# Reading a minibinder interface on ribosomal protein uS2

The surface this binder covers on bacterial uS2, a protein of the small ribosomal subunit, is assembled from short helices, strands and loops. It mixes nonpolar side chains with several positively charged ones. An 88-residue helical minibinder lies across it, mainly using its first and third helices.

Target sequence: MSVVNMKHLLEAGVHFGHQTKRWNPKMRPFIFTARNGIHIIDLRITAEKCEQAYATVRQIAQSGGNIVFVGTKKQAQDIVKDEAKRCGAHYVNQRWFGGTLTNFVTIHTRIEKLRELEEKEVTGELKRLPIKEYMGYKKEREKLQKFLDGLRNMDTLPQAIFVTDTHKDRAAIIEARKQNITVIAIVDTNSDPDEIDIPIPGNDDAIRSIKFFTQLIASAMIEGREGVDVMRPSEEDEEENETVSMEEVVAQEVLIDNIENFDGSEEVKKPDVEVKYSQYDEEE

Starting binder: DDDDEEVEERKEKAKELIEASREIIKDLRENADEGDEELIEMLEILEDLPEKQEKELDKVEDLDSPEYKRFIDLMLQGYELMMKIYDR

Computed backbone of the complex, before any changes:
Amino acid sequence: MSVVNMKHLLEAGVHFGHQTKRWNPKMRPFIFTARNGIHIIDLRITAEKCEQAYATVRQIAQSGGNIVFVGTKKQAQDIVKDEAKRCGAHYVNQRWFGGTLTNFVTIHTRIEKLRELEEKEVTGELKRLPIKEYMGYKKEREKLQKFLDGLRNMDTLPQAIFVTDTHKDRAAIIEARKQNITVIAIVDTNSDPDEIDIPIPGNDDAIRSIKFFTQLIASAMIEGREGVDVMRPSEEDEEENETVSMEEVVAQEVLIDNIENFDGSEEVKKPDVEVKYSQYDEEE
Amino acid sequence: DDDDEEVEERKEKAKELIEASREIIKDLRENADEGDEELIEMLEILEDLPEKQEKELDKVEDLDSPEYKRFIDLMLQGYELMMKIYDR
């Protein structure tokens, strides 16, 4: 309840399902209603699943575990990389190689090779080779880096994966299930939610929607590792805001709008802290 | 701006949602118990929302604007009212 509210979900645009006529009937429990070919996702369920996902990921991080963010769709690639790096998690944003989880020994060997080539580049050892051999190793390092950069620190299997598109990255889901790794995923109206342990109903195509859910998972990792509510409002704060939000929220918006015109002095410093969170309606 | 295409796509989808909500509201009114005063009051508020939503949406030029925030508040109000009605 306090981690996500329906206003945040609406702002992110998560409630629009796919406009296609090919919805998956298994998604019916997550669809509030449909009219004119538009399936409207029940955001009360989305908020509930977000809370469940947040708690699960926080607990994984508290126990010293880790997760893999998976998003190979163009809209998700940078988001997944940036958020995984922000929270110290692993990621796959280019292509999911078969066996990444189910044949981890082989993938780990490739990760070790990447680290070896990077070390030799830094020490200058590779520059001592004939140019043909150096270029061969450079090419190999760049290929491994492109596809395995997000996994470089993965010494053991993750406790969960977060998948942004259940169709595009289905291979990751299949492997995680075979390894009994918890699958958390955004499920859109054409998804099969039965394959997902924590299905989060939402739009899986819009950048702002993908970013919203990915940031949520990353914040849960950060909270679990630091043991503090750094990125999440406390339940008391969120309930307090909801309780007084009518008058207090409006007052904040008015004040920040009046102050937001900063040529100046406050634009750089003051808004950076709190105005960023409320730049749209309150810039203080 | 790189966001212009996203803004227009978001507005187009939002307009489709507003039209879908008009059909939902029509169905809710047709099935409403006219003797349920609380329900009728909620329906009257809900029926006024699509036009307000569309007016604010038409003003939106970027997703960080006050107009978009006002549009989102109107959408939230409509969504909460629909939920209350369906939960009765």

All structures and effects described here come from computation, with nothing measured by experiment. Mutations are always in the binder, and each design is compared with the baseline, the best design up to that point.

## Helix 3 and the loop before it

Q: What happens with Asp64Asn in the loop, plus Asp73Ala and Leu76Ile in helix 3?

A: The design is predicted to bind worse. In the baseline, Asp64 and Asp73 form salt bridges with target Arg208 and Lys7, while Leu76 rests against target Met6, Lys7 and Leu10. The variant yields no reliable pose, so its contacts are unknown. Removing the negative charges is a plausible cost, but cannot be separated from the change at 76.

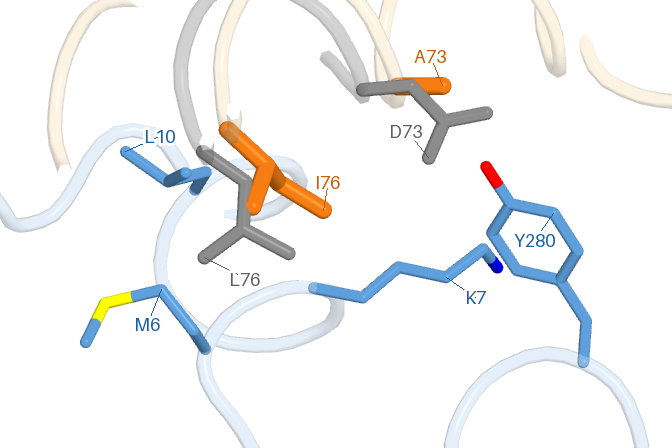
Leu76Ile and Asp73Ala near target Met6, Lys7 and Leu10, with old side chains gray, new ones orange and target residues blue. Throughout, dashed lines are the polar contacts of just the one model drawn; the text goes by what most predictions agree on, which may be fewer bonds.

Q: How does the same region take Ser65Met, Ile72Tyr and Tyr79Val?

A: Predicted binding is reduced, and again the binder cannot be placed with confidence. Ser65 has no lasting contact to lose, but Ile72 lies against target Leu10 and Glu11. Tyr79 touches target Met6 and Leu43 and hydrogen-bonds to the backbone of Ile41 and Leu43. Valine lacks both its reach and its hydroxyl, while tyrosine may crowd position 72.

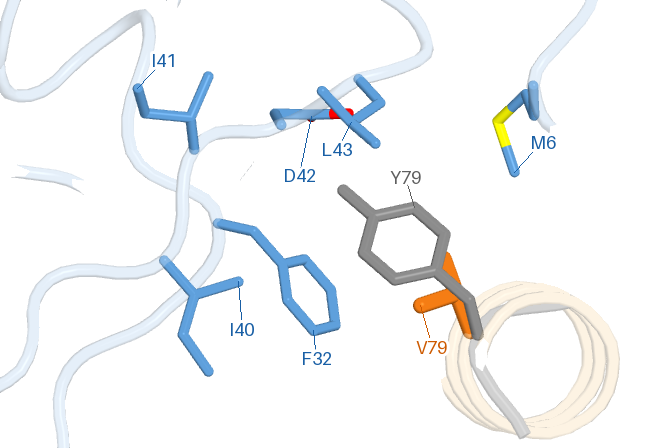
Tyr79Val laid onto the earlier pose, beside target Met6, Ile41 and Leu43.

## The edge of helix 1

Q: What does Glu19Asn do on its own?

A: Predicted binding is essentially unchanged, and the baseline stays. Glu19 only grazes target Asn36, and the shorter asparagine keeps no consistent contact as the pose shifts. So peripheral a side chain apparently contributes little.

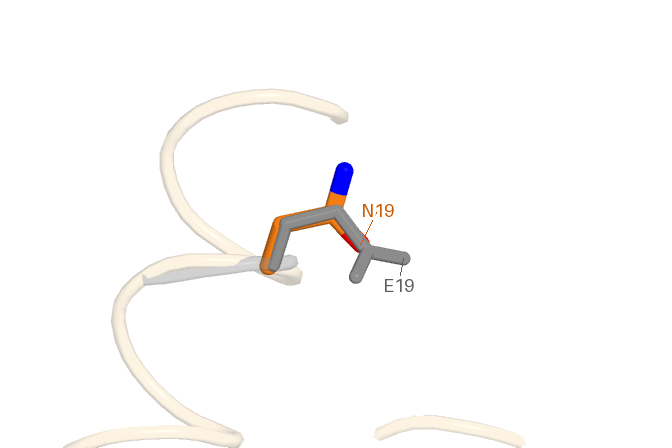
Glu19Asn, with the old binder laid onto the new pose and no target residue near enough to draw.

## Between target Phe32 and Arg44

Q: What about Met83Tyr, near the end of helix 3?

A: This design is predicted to bind better and becomes the baseline. Met83 lies against target Phe32 and Arg44. Tyrosine keeps that packing, reaches target Met6, and hydrogen-bonds to Asp42 and the backbone of Leu43. The pose shifts, with binder Tyr79 losing its backbone hydrogen bonds but meeting target Leu10. A ring with a polar tip seems well suited to a site that mixes nonpolar surface with hydrogen-bonding groups.

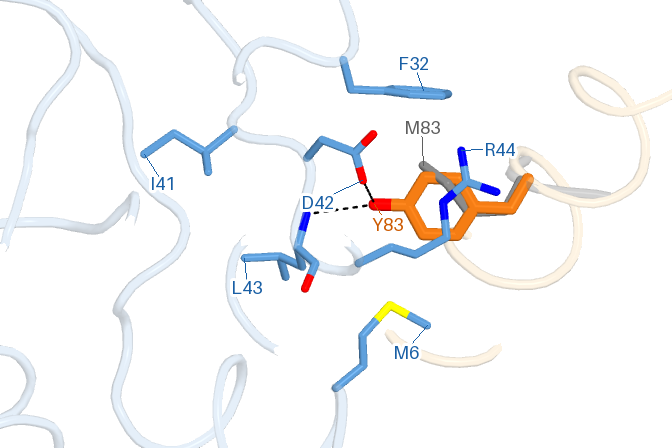
Met83Tyr among target Met6, Phe32, Asp42, Leu43 and Arg44.

## Across both contact helices

Q: Suppose helix 1 takes Lys13Asp and Ile24Val, and helix 3 takes Leu76Ser?

A: The combination is expected to hurt. Asp13 still meets target Phe16, but Val24 only brushes target Thr33 and Arg35, where isoleucine packs. Ser76 exchanges contact with target Met6 and Leu10 for Lys7. In the shifted pose, binder Ala20 moves from target Arg35 to Ile38, and binder Arg10 reaches target Gly13. Thinner packing may explain the loss, though no single mutation can be blamed.

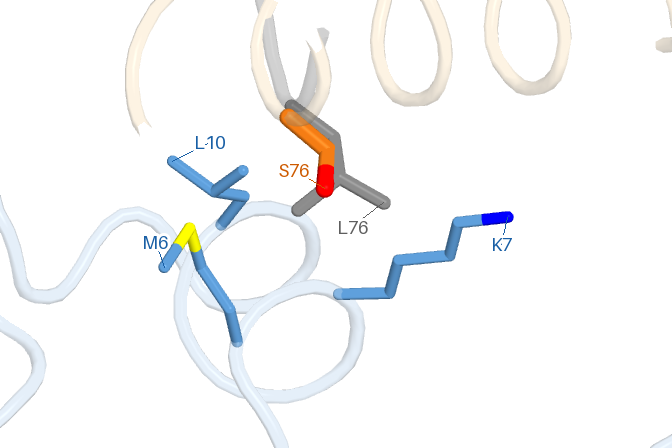
Leu76Ser beside target Met6, Lys7 and Leu10.

Q: How do Glu16Asp, Ile72Trp and Tyr83Phe fare together?

A: They are far inferior by the score, and no dependable pose emerges. In the baseline, Glu16 touches target Ile38 and Ile72 touches target Leu10 and Glu11. Aspartate shortens the first side chain, tryptophan greatly enlarges the second, and phenylalanine removes the hydroxyl at 83. This is another large ring at 72 accompanying a lost pose, which suggests crowding without proving it.

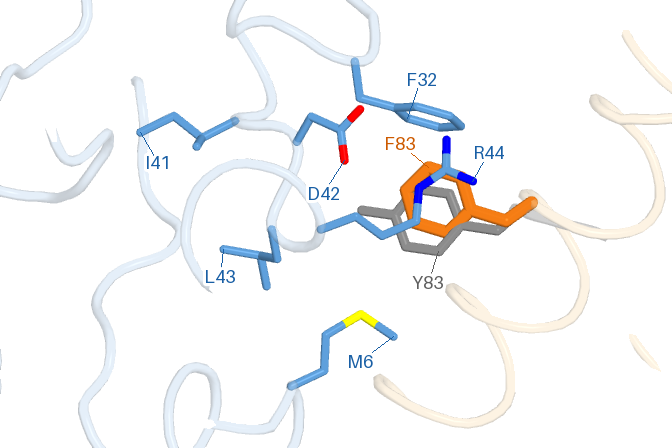
Tyr83Phe laid onto the earlier pose, near target Phe32, Asp42, Leu43 and Arg44.

Q: And Lys13Arg with Tyr83Trp and Tyr86Arg?

A: Predicted binding stays about the same, so these are not kept. Trp83 preserves the packing on target Met6, Phe32 and Arg44 but lacks tyrosine's hydrogen bonds. Arg13 and Arg86 retain contact with target Phe16 and Phe32, respectively, and add hydrogen bonds to the backbone of Gly17 and Phe32. The pose shifts, bringing binder Tyr79 against target His15. Gains and losses may cancel, or a large ring may supply much of what position 83 needs.

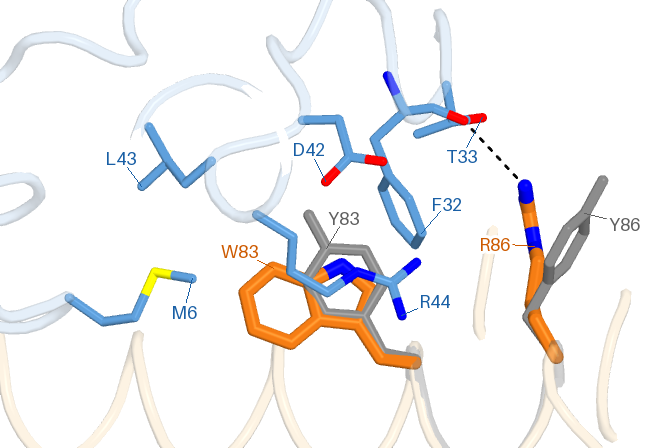
Tyr83Trp and Tyr86Arg near target Met6, Phe32 and Arg44, with the old binder laid onto the new pose.

## Around target Arg208

Q: What follows from Glu6Lys and Arg10Val in helix 1, with Leu63Pro in the loop?

A: The design is about level by the score, and the baseline stands. As the pose shifts, Lys6 loses the salt bridge to target Arg208, and Pro63 only skims that residue. Val10 gives up a hydrogen bond to the backbone of target Glu11 and most contact with Phe16. It also removes a positive charge near Arg208, and relief of that repulsion might offset the losses.

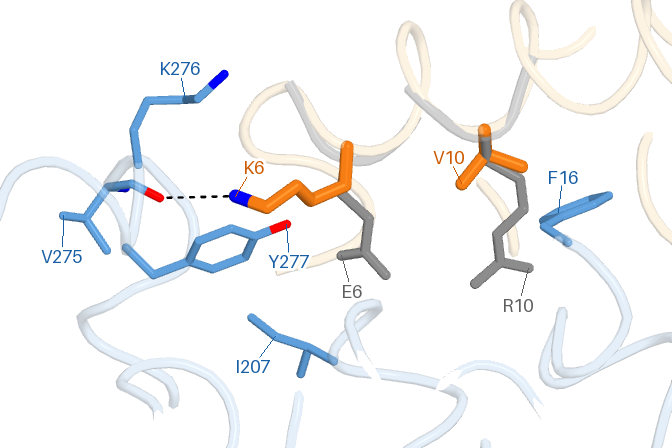
Arg10Val and Glu6Lys near target Phe16 and Ile207, with the old binder laid onto the new pose.

## The nonpolar patches and their charged borders

Q: Where do Leu17Ile, Glu23Lys and Asp87Gly lead?

A: The variant is predicted to bind worse. Leu17 spans target His15, Phe16 and Ile40, whereas isoleucine, branching closer to the backbone, keeps only Phe16. Lys23 leaves target Arg35 for Asn36, possibly through charge repulsion, and Gly87 cannot form the salt bridge to target Arg44. The pose shifts, and binder Ala20 and Ile24 also lose Arg35, although Ala14 settles against target Phe16. Any of these losses could contribute.

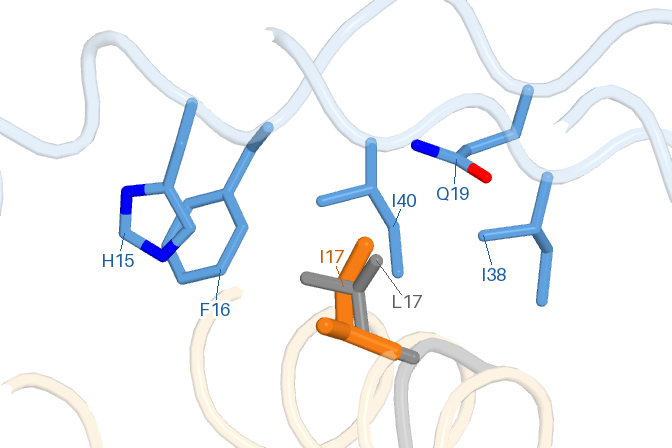
Leu17Ile beside target His15, Phe16 and Ile40.

Q: What is the effect of Ile72Asn alone?

A: It is expected to hurt. Asparagine touches target Leu10 and Glu11 just as isoleucine does. The pose shifts, with binder Ala20 losing target Arg35, while binder Arg10 and Ala14 gain packing on target Arg208 and Phe16. The likely lesson is that touching is not enough: a polar amide gives up water to sit against leucine and gets little in return.

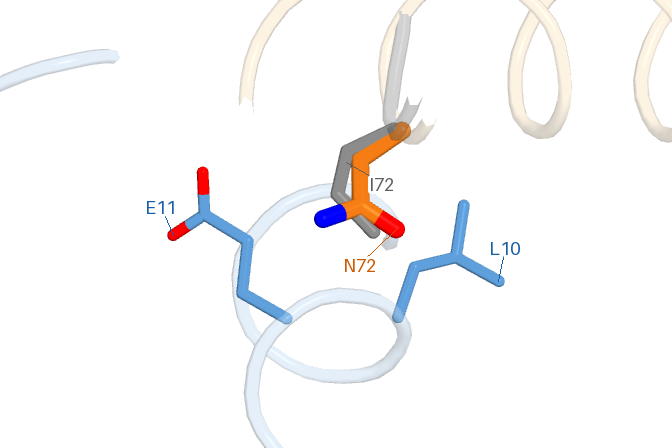
Ile72Asn beside target Leu10 and Glu11, with the old binder laid onto the new pose.

## Helix 1 and its surroundings

Q: What comes of Lys13Asp, Ala14Ser and Glu16Lys?

A: Predicted binding is improved, and all three enter the baseline. Asp13 lies against target Phe16 as lysine does, Ser14 grazes it as alanine does, and Lys16 has less contact with target Ile38 than glutamate. These contacts do not explain the gain. Lys13Asp also appears in an earlier, inferior design, so its own effect remains unknown.

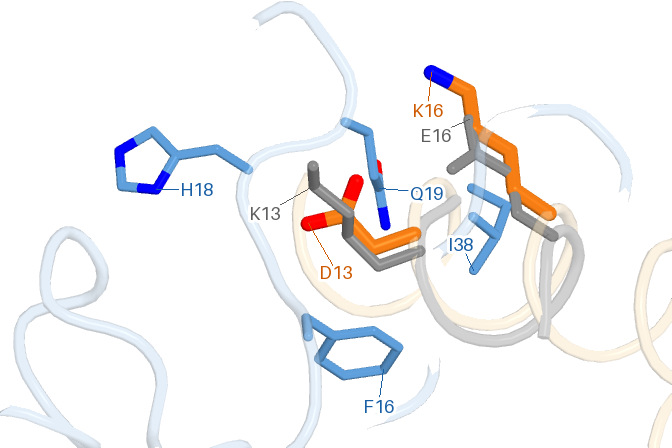
Lys13Asp and Glu16Lys near target Phe16, Gln19 and Ile38.

Q: Now take Ser21Ile, Asp48Lys and Glu80Gln, one in each helix. What happens?

A: This design is superior by the score and is carried forward. None of the original side chains has a persistent target contact, and of the replacements only Ile21 brushes the target, at Ile40. The pose shifts, costing binder Tyr79 its contact with target Met6 and Tyr83 its hydrogen bond to target Asp42. Here too, the contacts leave the improvement unexplained.

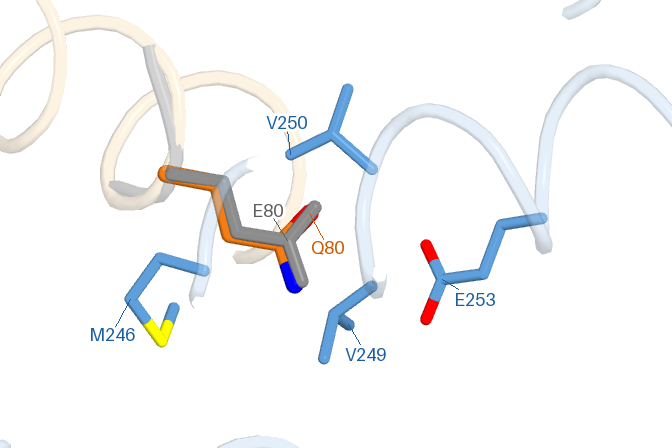
Glu80Gln near target Met246, Val249, Val250 and Glu253, with the old binder laid onto the new pose.

## The loop and helix 3 again

Q: What results from Leu63Asp, Tyr83Met and Asp87Arg?

A: The design is predicted to bind much worse. Asp63 gains a salt bridge to target Arg208, but neighbouring Asp64 loses its own. Met83 keeps target Phe32 and Arg44 while giving up Met6 and the backbone hydrogen bond to Leu43. Arg87 replaces attraction to target Arg44 with a nearby like charge. In the shifted pose, binder Arg10 and Asp13 leave target Phe16, although Tyr79 regains a hydrogen bond to the backbone of target Ile41. Undoing the tyrosine and reversing the charge at 87 probably both contribute.

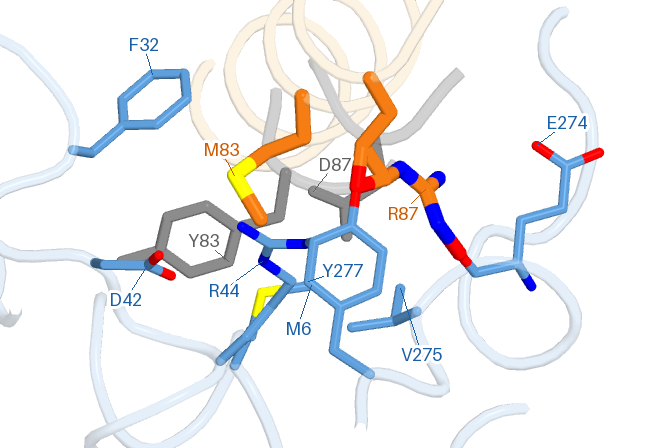
Tyr83Met and Asp87Arg near target Met6, Phe32, Asp42 and Arg44.

Q: How about Glu56Ile in helix 2, with Ile72Val and Leu76Ser in helix 3?

A: Predicted binding hardly changes, and the baseline is retained. Position 56 has no regular target contact in either form. Val72 keeps target Leu10 and Glu11 and adds Lys7, while Ser76 only skims the Met6 and Leu10 that leucine packs against. Binder Tyr68 and Tyr79 gain contact with target Glu11 and Met6, perhaps compensating. Serine at 76 is therefore tolerated in at least this setting.

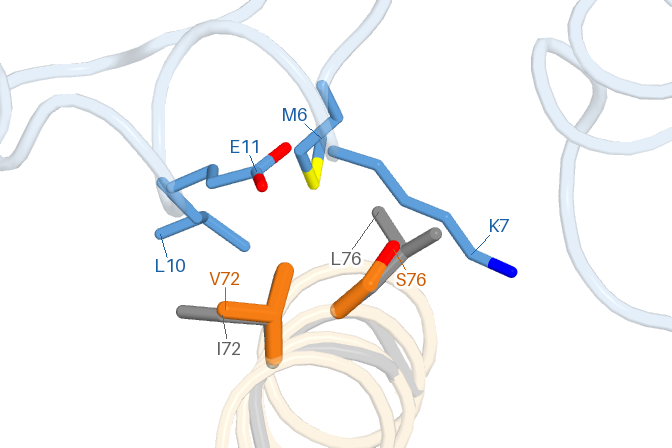
Ile72Val and Leu76Ser beside target Met6, Lys7, Leu10 and Glu11, with the old binder laid onto the new pose.

## The whole interface

The best design carries Lys13Asp, Ala14Ser, Glu16Lys, Ser21Ile, Asp48Lys, Glu80Gln and Met83Tyr. It is predicted to bind far better than the starting binder, and its interface is modelled with confidence. In that model, Lys16 also hydrogen-bonds to target Gln19.

Final binder: DDDDEEVEERKEDSKKLIEAIREIIKDLRENADEGDEELIEMLEILEKLPEKQEKELDKVEDLDSPEYKRFIDLMLQGYQLMYKIYDR

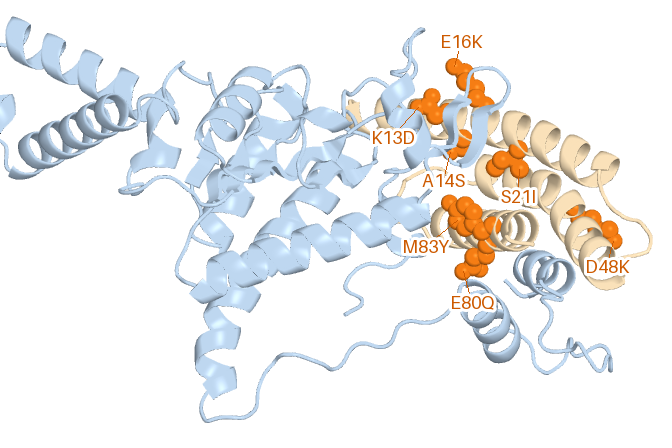
The final complex, with the target pale blue, the binder pale orange and side chains that differ from the start as orange spheres.

The clearest preferences in the predictions come from single mutations. Binder position 83 favors tyrosine over methionine, covering target Met6, Phe32 and Arg44 and hydrogen-bonding to the backbone of Leu43. Position 72 favors nonpolar isoleucine over asparagine against target Leu10. In combination with other changes, tryptophan is tolerated at 83 and valine at 72.

Less directly, the predictions favor keeping Leu17 against target Phe16 and Ile40, Ile24 against target Thr33 and Arg35, and Tyr79 against target Leu10, Ile40 and Leu43. Around this packing, the best model pairs binder Asp27, Asp64, Asp73 and Asp87 with target Arg35, Arg208, Lys7 and Arg44, respectively. Binder positions 19 and 76 appear more forgiving.

The predictions argue against a polar side chain at 72. More tentatively, since these changes come in groups, they also disfavor large rings at 72, a short side chain at 79, loss of the aspartates at 64, 73 and 87, and positive charges at 23 and 87, where the binder faces target arginines.